# Shaping a minibinder for an Hsp90 activator homologue domain

The target is the Activator of Hsp90 ATPase homologue 1/2-like C-terminal domain-containing protein from Actinomycetes.

Target sequence: MSTPPAETRTDPDGGTTIVWRREYPDPLDDVWAAITDSERLGRWIGTWTGEPRVGGTVSFTMTGEVDAGGEVADPVDVRILACDPPRQLVVEMPESEERSWRLDLTVEPAGSGAVLVFAQRLADGLRREDVEAGWRWYLDRLEASLHGTPMPDWAAYA

Starting minibinder: MSKKEFLKEFKKEAEELVENLLKSPGFDKKYPSVSDFAKDVIKEARKLRKKLLKEYGLKKKKFKKYTSLFFFELPFMAARLYVKHKNQ

Computed backbone of the complex, before any changes:
């Protein structure tokens, strides 16, 4: 099945949010584990360390294959804004003292499977095409991690 | 220097770096694939970051983490610009 395109949402303040919806035949709890358990998450995007709690911060290290230097990415602080297992995770990653990336992840039941709704608010200075390509690639890696299939080549997402 | 100011200057110079690599003598031979180009862009951007942190006297631990999201974007930006360049 081909990857669904991202959708665009106009926020109440006039801003833009990019939204991906991904259906999986996998049980809801498996999908939730793939986005919250550090070892599972490490299979497709990166690992975290620290004490995960709402209002707290964990150290997240992206391990995506596009790090051309062969080096693991530098860690980034990830603040947990909301966590309602097994349904919702909202996180914030700093970009500057005044701006951060906010990522809203919701897992919805769909029969015996699940739907991941992944949303990111576009910030000033963020080129949509590059962010959209990045998340499309990583979300395809999530699917591969759930099914044990080969990881997609990032170059195909250019 | 604030983290915002550092990130702005780093992004500016990284974009100039990409443009300079696109203009490299022997570009087609040096970068026969988008993967070859993106790898060199990432490598050179890491060197640039190190240089700027040193020039500004900035603590690596405090400032490097704020570039991680730009490094998420960078290979896709490099790929887009590579394809655009090859189509000219």
């Amino acid at each position: 099945m081909s990857t669904p395109p991202a959708e665009t949402r106009t926020d109440p303040d006039g801003g833009t949010t990019i939204v991906w919806r991904r259906e999986y035949p996998d049980p809801l709890d498996d999908v939730w584990a793939a986005i919250t358990d550090s070892e599972r998450l490490g299979r497709w995007i990166g690992t975290w360390t620290g004490e995960p709690r709402v209002g707290g911060t964990v150290s997240f290290t992206m391990t995506g294959e596009v790090d051309a230097g062969g080096e693991v990415a530098d860690p980034v602080d990830v603040r947990i804004l909301a966590c309602d297992p097994p349904r919702q995770l909202v996180v914030e990653m700093p970009e500057s003292e005044e701006r951060s990336w906010r990522l809203d992840l919701t897992v919805e039941p769909a029969g015996s499977g699940a739907v991941l709704v992944f949303a990111q608010r576009l910030a000033d200075g963020l080129r949509r095409e590059d962010v959209e390509a990045g998340w499309r690639w990583y979300l395809d890696r999530l699917e591969a991690s759930l099914h044990g299939t080969p990881m997609p080549d990032w170059a195909a997402y250019a | 220097m604030s983290k915002k100011e550092f990130l702005k200057e780093f992004k500016k110079e990284a974009e100039e770096l990409v443009e300079n690599l696109l203009k490299s003598p022997g570009f087609d031979k040096k970068y026969p694939s988008v993967s070859d180009f993106a790898k060199d862009v990432i490598k050179e951007a890491r060197k640039l970051r190190k240089k700027l942190l040193k020039e500004y006297g900035l603590k690596k631990k405090k400032f490097k983490k704020y570039t991680s999201l730009f490094f998420f974007e960078l290979p896709f930006m490099a790929a887009r610009l590579y394809v655009k360049h090859k189509n000219q």

All structures and binding effects here are computed estimates that await experimental testing.

## The binder's third helix

In the starting binder, Lys11 forms a salt bridge with target Glu95, Phe72 sits in a target pocket including Met62, Trp101 and Trp135, and Phe76 rests against target Asp130, Ala133, Gly134 and Trp137. Do K11V, F72Y and F76D together strengthen, weaken or preserve binding?

They weaken it greatly, by this estimate. No reliable bound arrangement emerges. Adding polar groups at two packed positions may be costly, but the substitutions cannot be judged separately here.

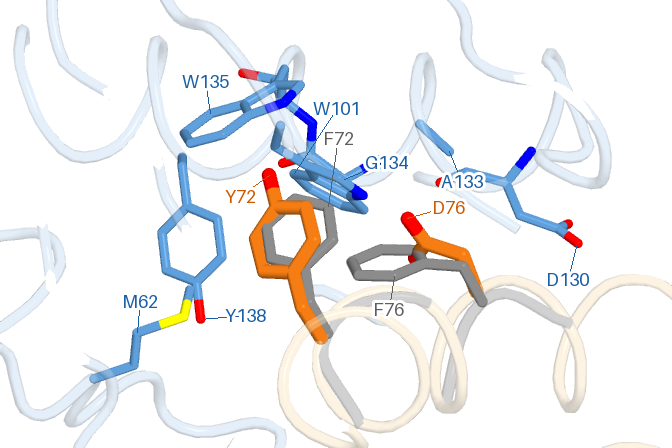
F72Y and F76D laid onto the earlier pose near target Trp101, Asp130 and Trp135, with old side chains gray, new ones orange and target residues blue. Here and below, any dashes link polar atoms that lie close in one sampled model; the description keeps to bonds found in a majority of the models.

Binder Thr67 has no consistent contact with the target. Could T67F weaken the interaction?

Unlikely; it is predicted to strengthen it, and this design becomes the running best. Phe67 finds no lasting partner either, so any benefit seems indirect. The binder shifts, its Ser68 hydrogen bonding to target Glu95 and its Phe71 meeting target Met62, while its Lys11 and Lys64 lose salt bridges.

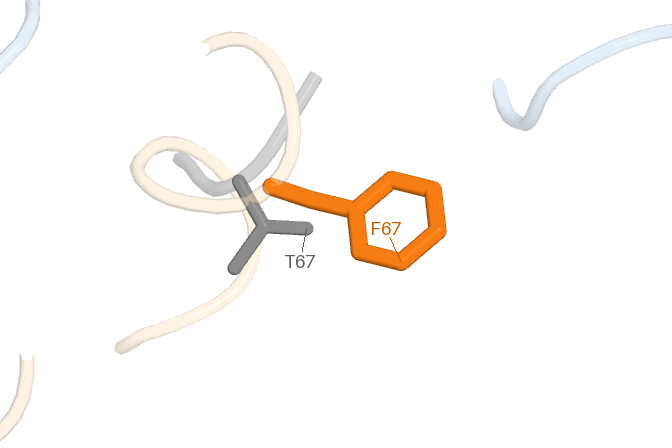
T67F, with no target residue close enough to draw.

Binder Phe70 only grazes target Asp67. Could F70V boost affinity?

No, predicted binding drops sharply. Val70 has no regular target contact, and the new contacts of binder Ser68 and Phe71 disappear. The large ring may help position the helix despite touching so little of the target.

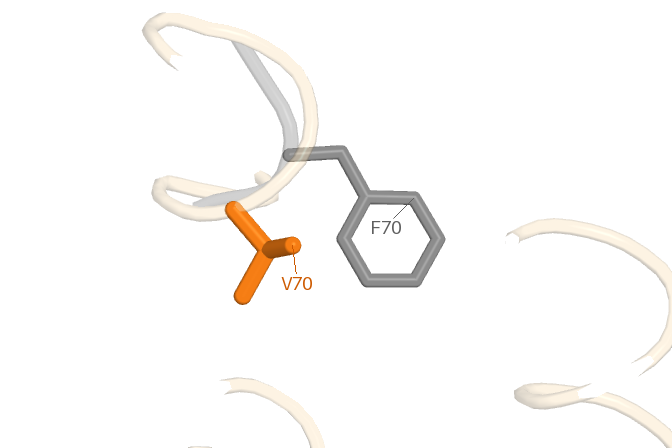
F70V, with no target residue within drawing distance.

## The second helix and the aromatic pocket

On the binder's second helix, Ser35 brushes target Val66, Asp153, Trp154 and Ala155. Is S35I bad news for binding?

Yes, modelled binding suffers. Ile35 settles against target Trp154, which looks like a reasonable hydrophobic match, so the contacts do not explain the loss.

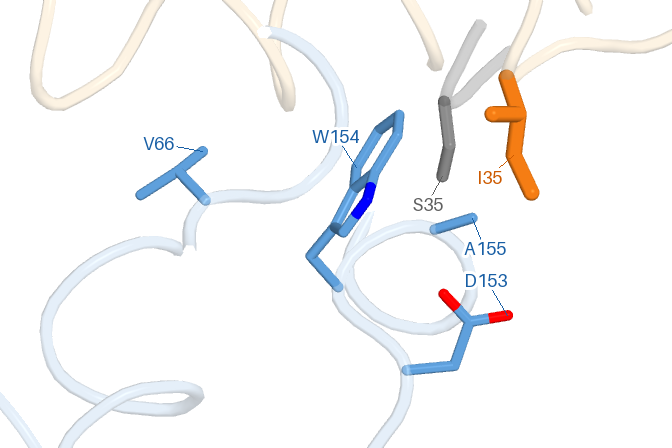
S35I beside target Val66, Asp153, Trp154 and Ala155.

In the running best, binder Phe72 nestles among target Trp101, Val131, Gly134 and Trp135. What is the best estimate for F72Y alone: stronger, weaker or unchanged binding?

Much weaker, by this estimate, with no dependable placement on the target. Tyrosine adds only a hydroxyl, which suggests that this largely nonpolar pocket lacks either the room or a hydrogen bond partner for it.

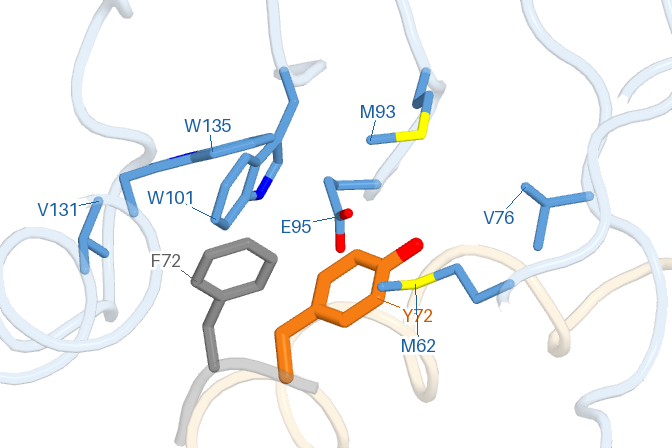
F72Y laid onto the earlier pose among target Met62, Met93, Trp101, Val131 and Trp135.

Binder Val34 leans on target Trp154 and Ala155, while binder Phe71 touches target Met62, Asp67 and Ala73. Could V34A with F71M weaken the interaction?

Yes, the predicted loss is large. Ala34 only skims target Trp154, and Met71 hardly reaches target Glu65. Both positions give up packing, so either or both could be responsible.

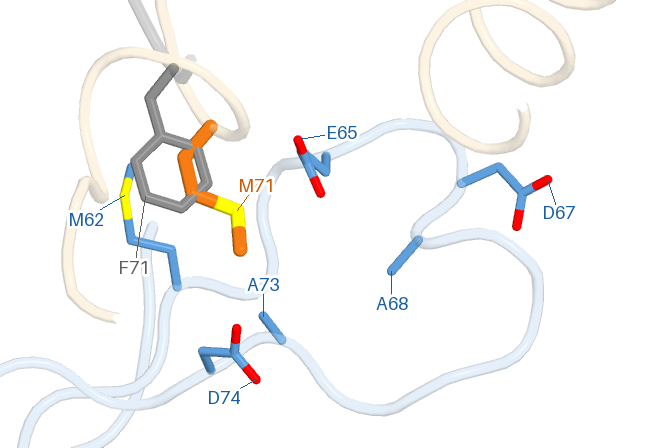
F71M near target Met62, Glu65, Asp67 and Ala73.

Binder Phe70 lies at the fringe of target Asp67, and binder Glu73 rests on target Leu126. Could F70T with E73Q boost affinity?

No, computed binding falls steeply. The binder shifts, with Gln73 against target Trp101 and Thr70 lacking a steady partner. Losing the ring at position 70 may be enough, as it is with valine, though E73Q could contribute.

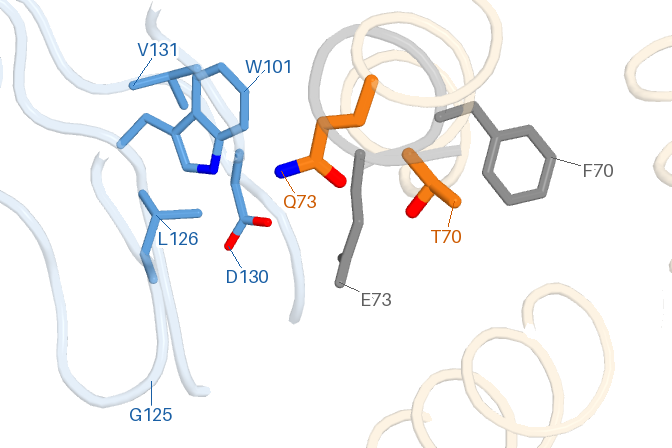
E73Q and F70T with target Trp101, Leu126, Asp130 and Val131.

## The acidic loops and the pocket's rim

Binder Lys11 now just brushes target Gly125, binder Lys60 has no regular partner, and binder Pro75 sits against target Trp154. Are K11H, K60Y and P75R bad news for binding?

No, good news: predicted binding rises, and all three join T67F in the running best. In a shifted pose, Arg75 keeps the Trp154 contact, forms a salt bridge with target Glu65 and hydrogen bonds to the backbone of target Ala68. Tyr60 hydrogen bonds to target Asp74, while His11 lightly touches target Glu95 and Arg99. Hydrogen bond donors plausibly suit this acidic stretch, and removing a proline may steady the helix, but no single substitution can take the credit.

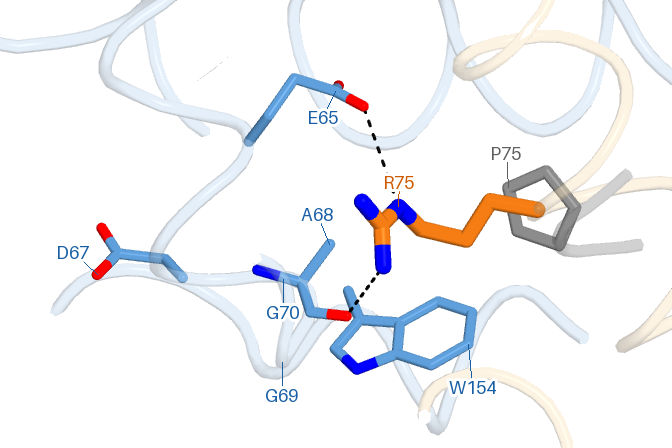
P75R beside target Glu65, Ala68 and Trp154.

Binder Phe70 now lies against target Glu95. Does F70S strengthen, weaken or preserve binding?

It weakens it greatly, by this estimate. Ser70 hydrogen bonds to target Glu95, but the binder moves, and its Lys3 and Leu7 leave target Glu97 and Ser96. As with valine and threonine, a small side chain seems unable to replace the ring's support.

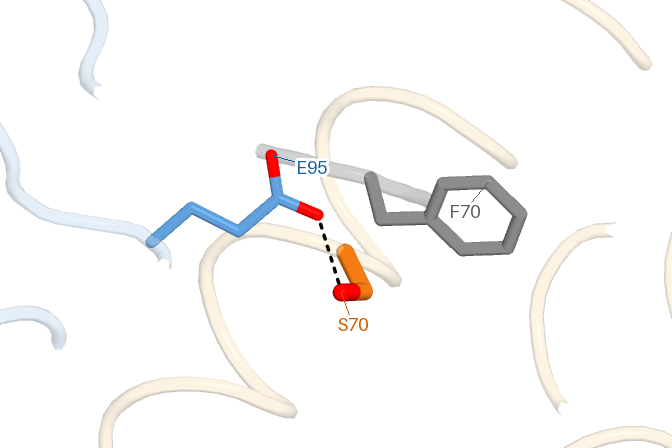
F70S next to target Glu95.

Binder Leu69 fits against target Met93, Glu95 and Trp101. Could L69V weaken the interaction?

Yes, severely, according to the prediction. Val69 keeps those partners and adds target Val76 and Pro94, yet binder Ala38, Lys64 and Lys65 lose packing. The shorter, beta-branched side chain may seat the helix differently, at the expense of the wider interface.

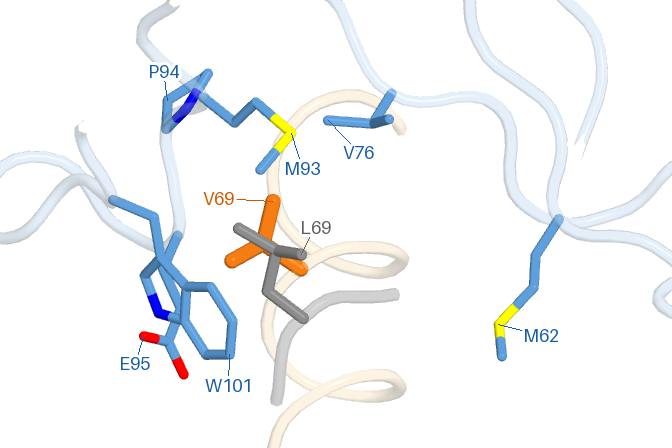
L69V among target Val76, Met93, Pro94, Glu95 and Trp101.

Binder Lys64 touches target Pro75, and binder Phe76 covers target Asp130, Ala133, Gly134, Trp137 and Trp154. Could K64R with F76G boost affinity?

Yes, binding is predicted to improve, and both enter the running best. Arg64 stays on target Pro75, while Gly76 only grazes target Glu129 and Asp130. Binder Phe72 gains target Val131, and binder Ser35 gains target Ala155. Removing bulk may let neighbouring residues settle better, although the arginine's share is unknown.

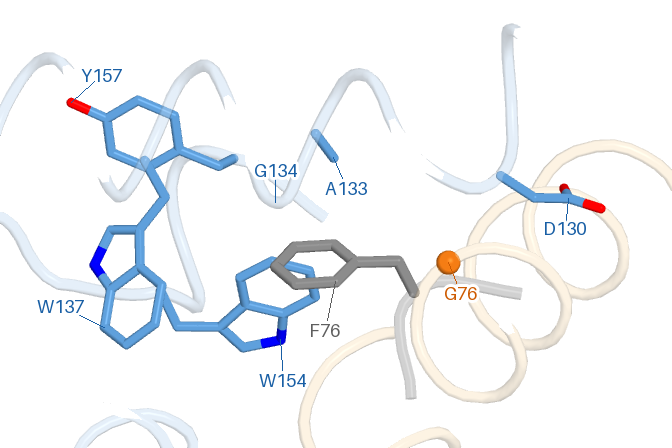
F76G facing target Asp130, Ala133, Gly134, Trp137 and Trp154.

Binder Lys65 forms a salt bridge with target Asp77 and touches target Pro94. Is K65R bad news for binding?

No, it's neutral news: predicted binding is about the same, and the running best keeps lysine. Arg65 retains the salt bridge without the Pro94 contact, suggesting that either positive side chain serves.

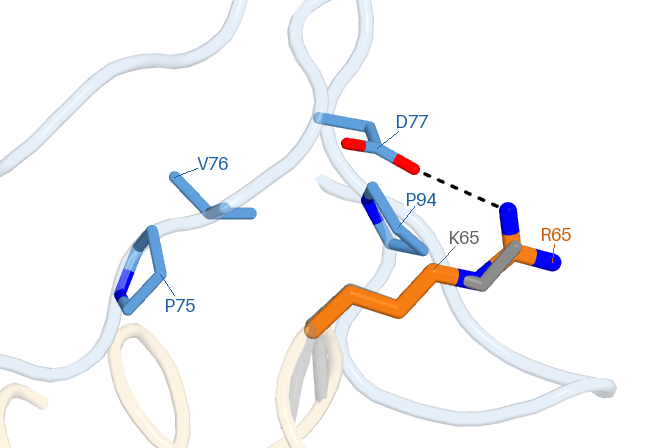
K65R near target Asp77 and Pro94.

Binder Phe72 is surrounded by target Met62, Trp101, Val131, Gly134, Trp135 and Tyr138. Would F72M strengthen, weaken or preserve binding?

It roughly preserves it, by this estimate, and phenylalanine stays. Met72 reaches all the same partners except Val131. Set beside the tyrosine result, this suggests that the pocket needs a well-fitting nonpolar side chain, which need not be aromatic.

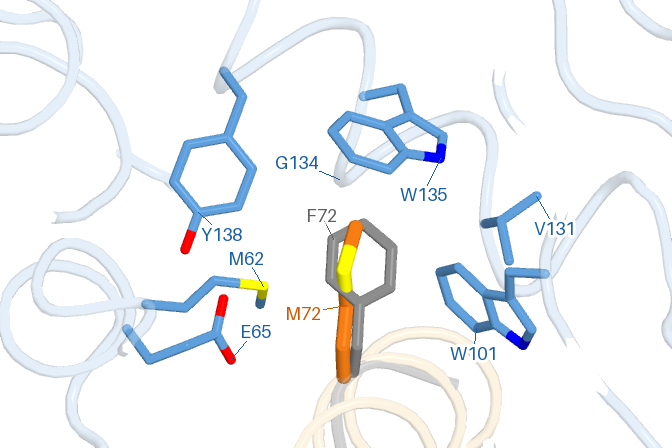
F72M among target Met62, Trp101, Gly134, Trp135 and Tyr138.

## Along the third helix's binding face

Binder Phe67 now rests on target Asp74, and binder Gly76 makes faint contact with target Glu129 and Asp130. Could F67H with G76N weaken the interaction?

Yes, it is expected to. His67 loses steady contact, while Asn76 meets target Asp130 and Val131 and hydrogen bonds to the backbone of target Ala133 and Gly134. Binder Arg49 also loses its salt bridge to target Asp74. The losses around Asp74 may outweigh the new bonds, or asparagine may crowd its site.

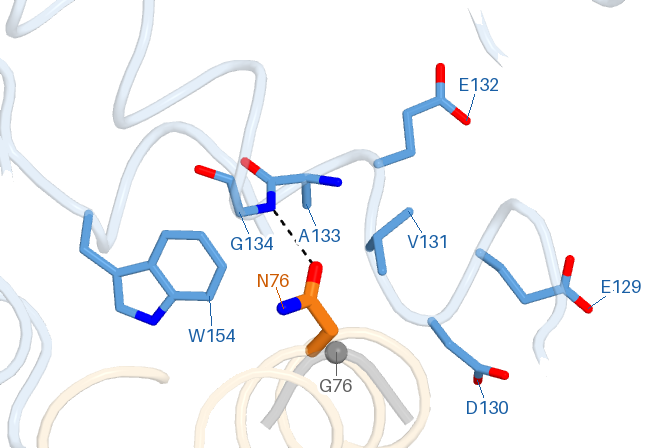
G76N beside target Asp130, Val131, Ala133 and Gly134.

Binder Tyr66 lies along the target loop from Pro94 to Glu97. Binder Glu73 pairs with target Arg99 and touches Leu126, though it sits near the target's like-charged Glu95 and Asp130. Could Y66S with E73L boost affinity?

No, modelled binding is far weaker. Ser66 has no lasting contact, and Leu73 lies against target Glu95 and Trp101 with no salt bridge. Any relief of charge repulsion apparently fails to repay the lost loop packing and charge pairing.

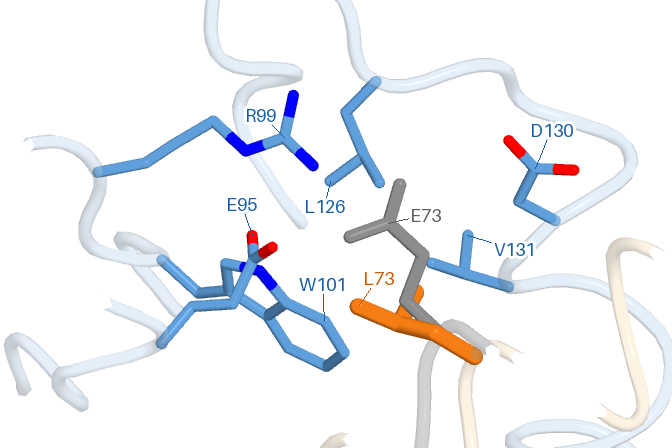
E73L among target Glu95, Arg99, Trp101, Leu126 and Asp130.

The running best still has its Glu73 paired with target Arg99 and its Gly76 skimming target Glu129 and Asp130. Are E73Q and G76F bad news for binding?

Yes, predicted binding suffers. Gln73 hydrogen bonds to target Glu95 but gives up the salt bridge, and the restored Phe76 meets target Ala133, Gly134 and Trp154. The missing charge, the returning bulk or both could be the cause.

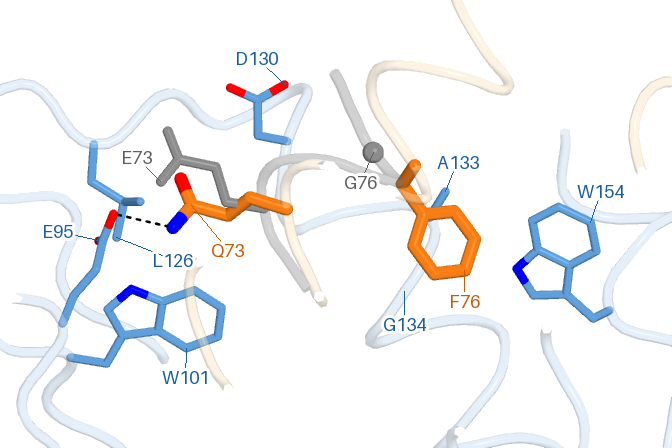
E73Q and G76F with target Glu95, Trp101, Ala133, Gly134 and Trp154.

Binder Phe67 contacts target Asp74, while binder Arg75 pairs with target Glu65 and leans on Ala68 and Trp154. Do F67H and R75H strengthen, weaken or preserve binding?

They weaken it greatly, by this estimate. His75 keeps the packing but loses the salt bridge, and His67 scarcely reaches target Asp74, which again loses its pairing with binder Arg49. Histidine, shorter and mostly uncharged, is probably a poor stand-in for arginine, though F67H may share the blame.

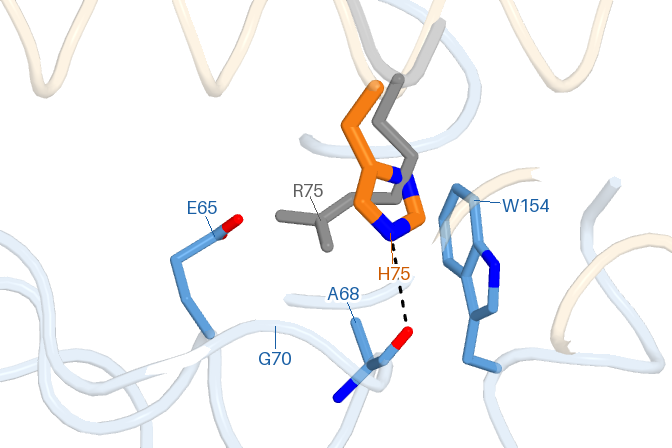
R75H near target Glu65, Ala68 and Trp154.

## The whole interface

The best design overall carries K11H, K60Y, K64R, T67F, P75R and F76G, and is predicted to bind far better than the start.

Its sequence: MSKKEFLKEFHKEAEELVENLLKSPGFDKKYPSVSDFAKDVIKEARKLRKKLLKEYGLKYKKFRKYFSLFFFELRGMAARLYVKHKNQ

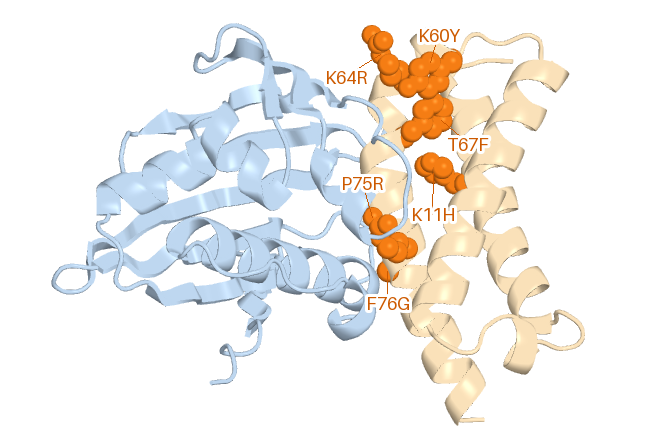
The final complex, with the target pale blue, the binder pale orange and side chains that differ from the start as orange spheres.

The predictions favor a binder whose third helix carries the interface around a nonpolar centre: leucine at 69 against target Met93 and Trp101, and phenylalanine or methionine at 72 in the aromatic pocket. They also favor phenylalanine at 67 and 70, possibly for positioning the helix. Keeping binder Val34, Tyr66, Phe71 and Glu73, with glycine at 76, looks preferable too, although that evidence comes from combined substitutions.

Around this centre, the favored design answers the target's acidic residues with positive charges and hydrogen bond donors. Binder Arg75 meets target Glu65, binder Arg49 and Tyr60 meet target Asp74, and lysine or arginine at binder position 65 meets target Asp77.

The predictions argue against tyrosine at 72, valine at 69, small side chains at 70 and isoleucine at 35. They also discourage chasing individual contacts, since several designs add a hydrogen bond or extra packing and still lose predicted binding.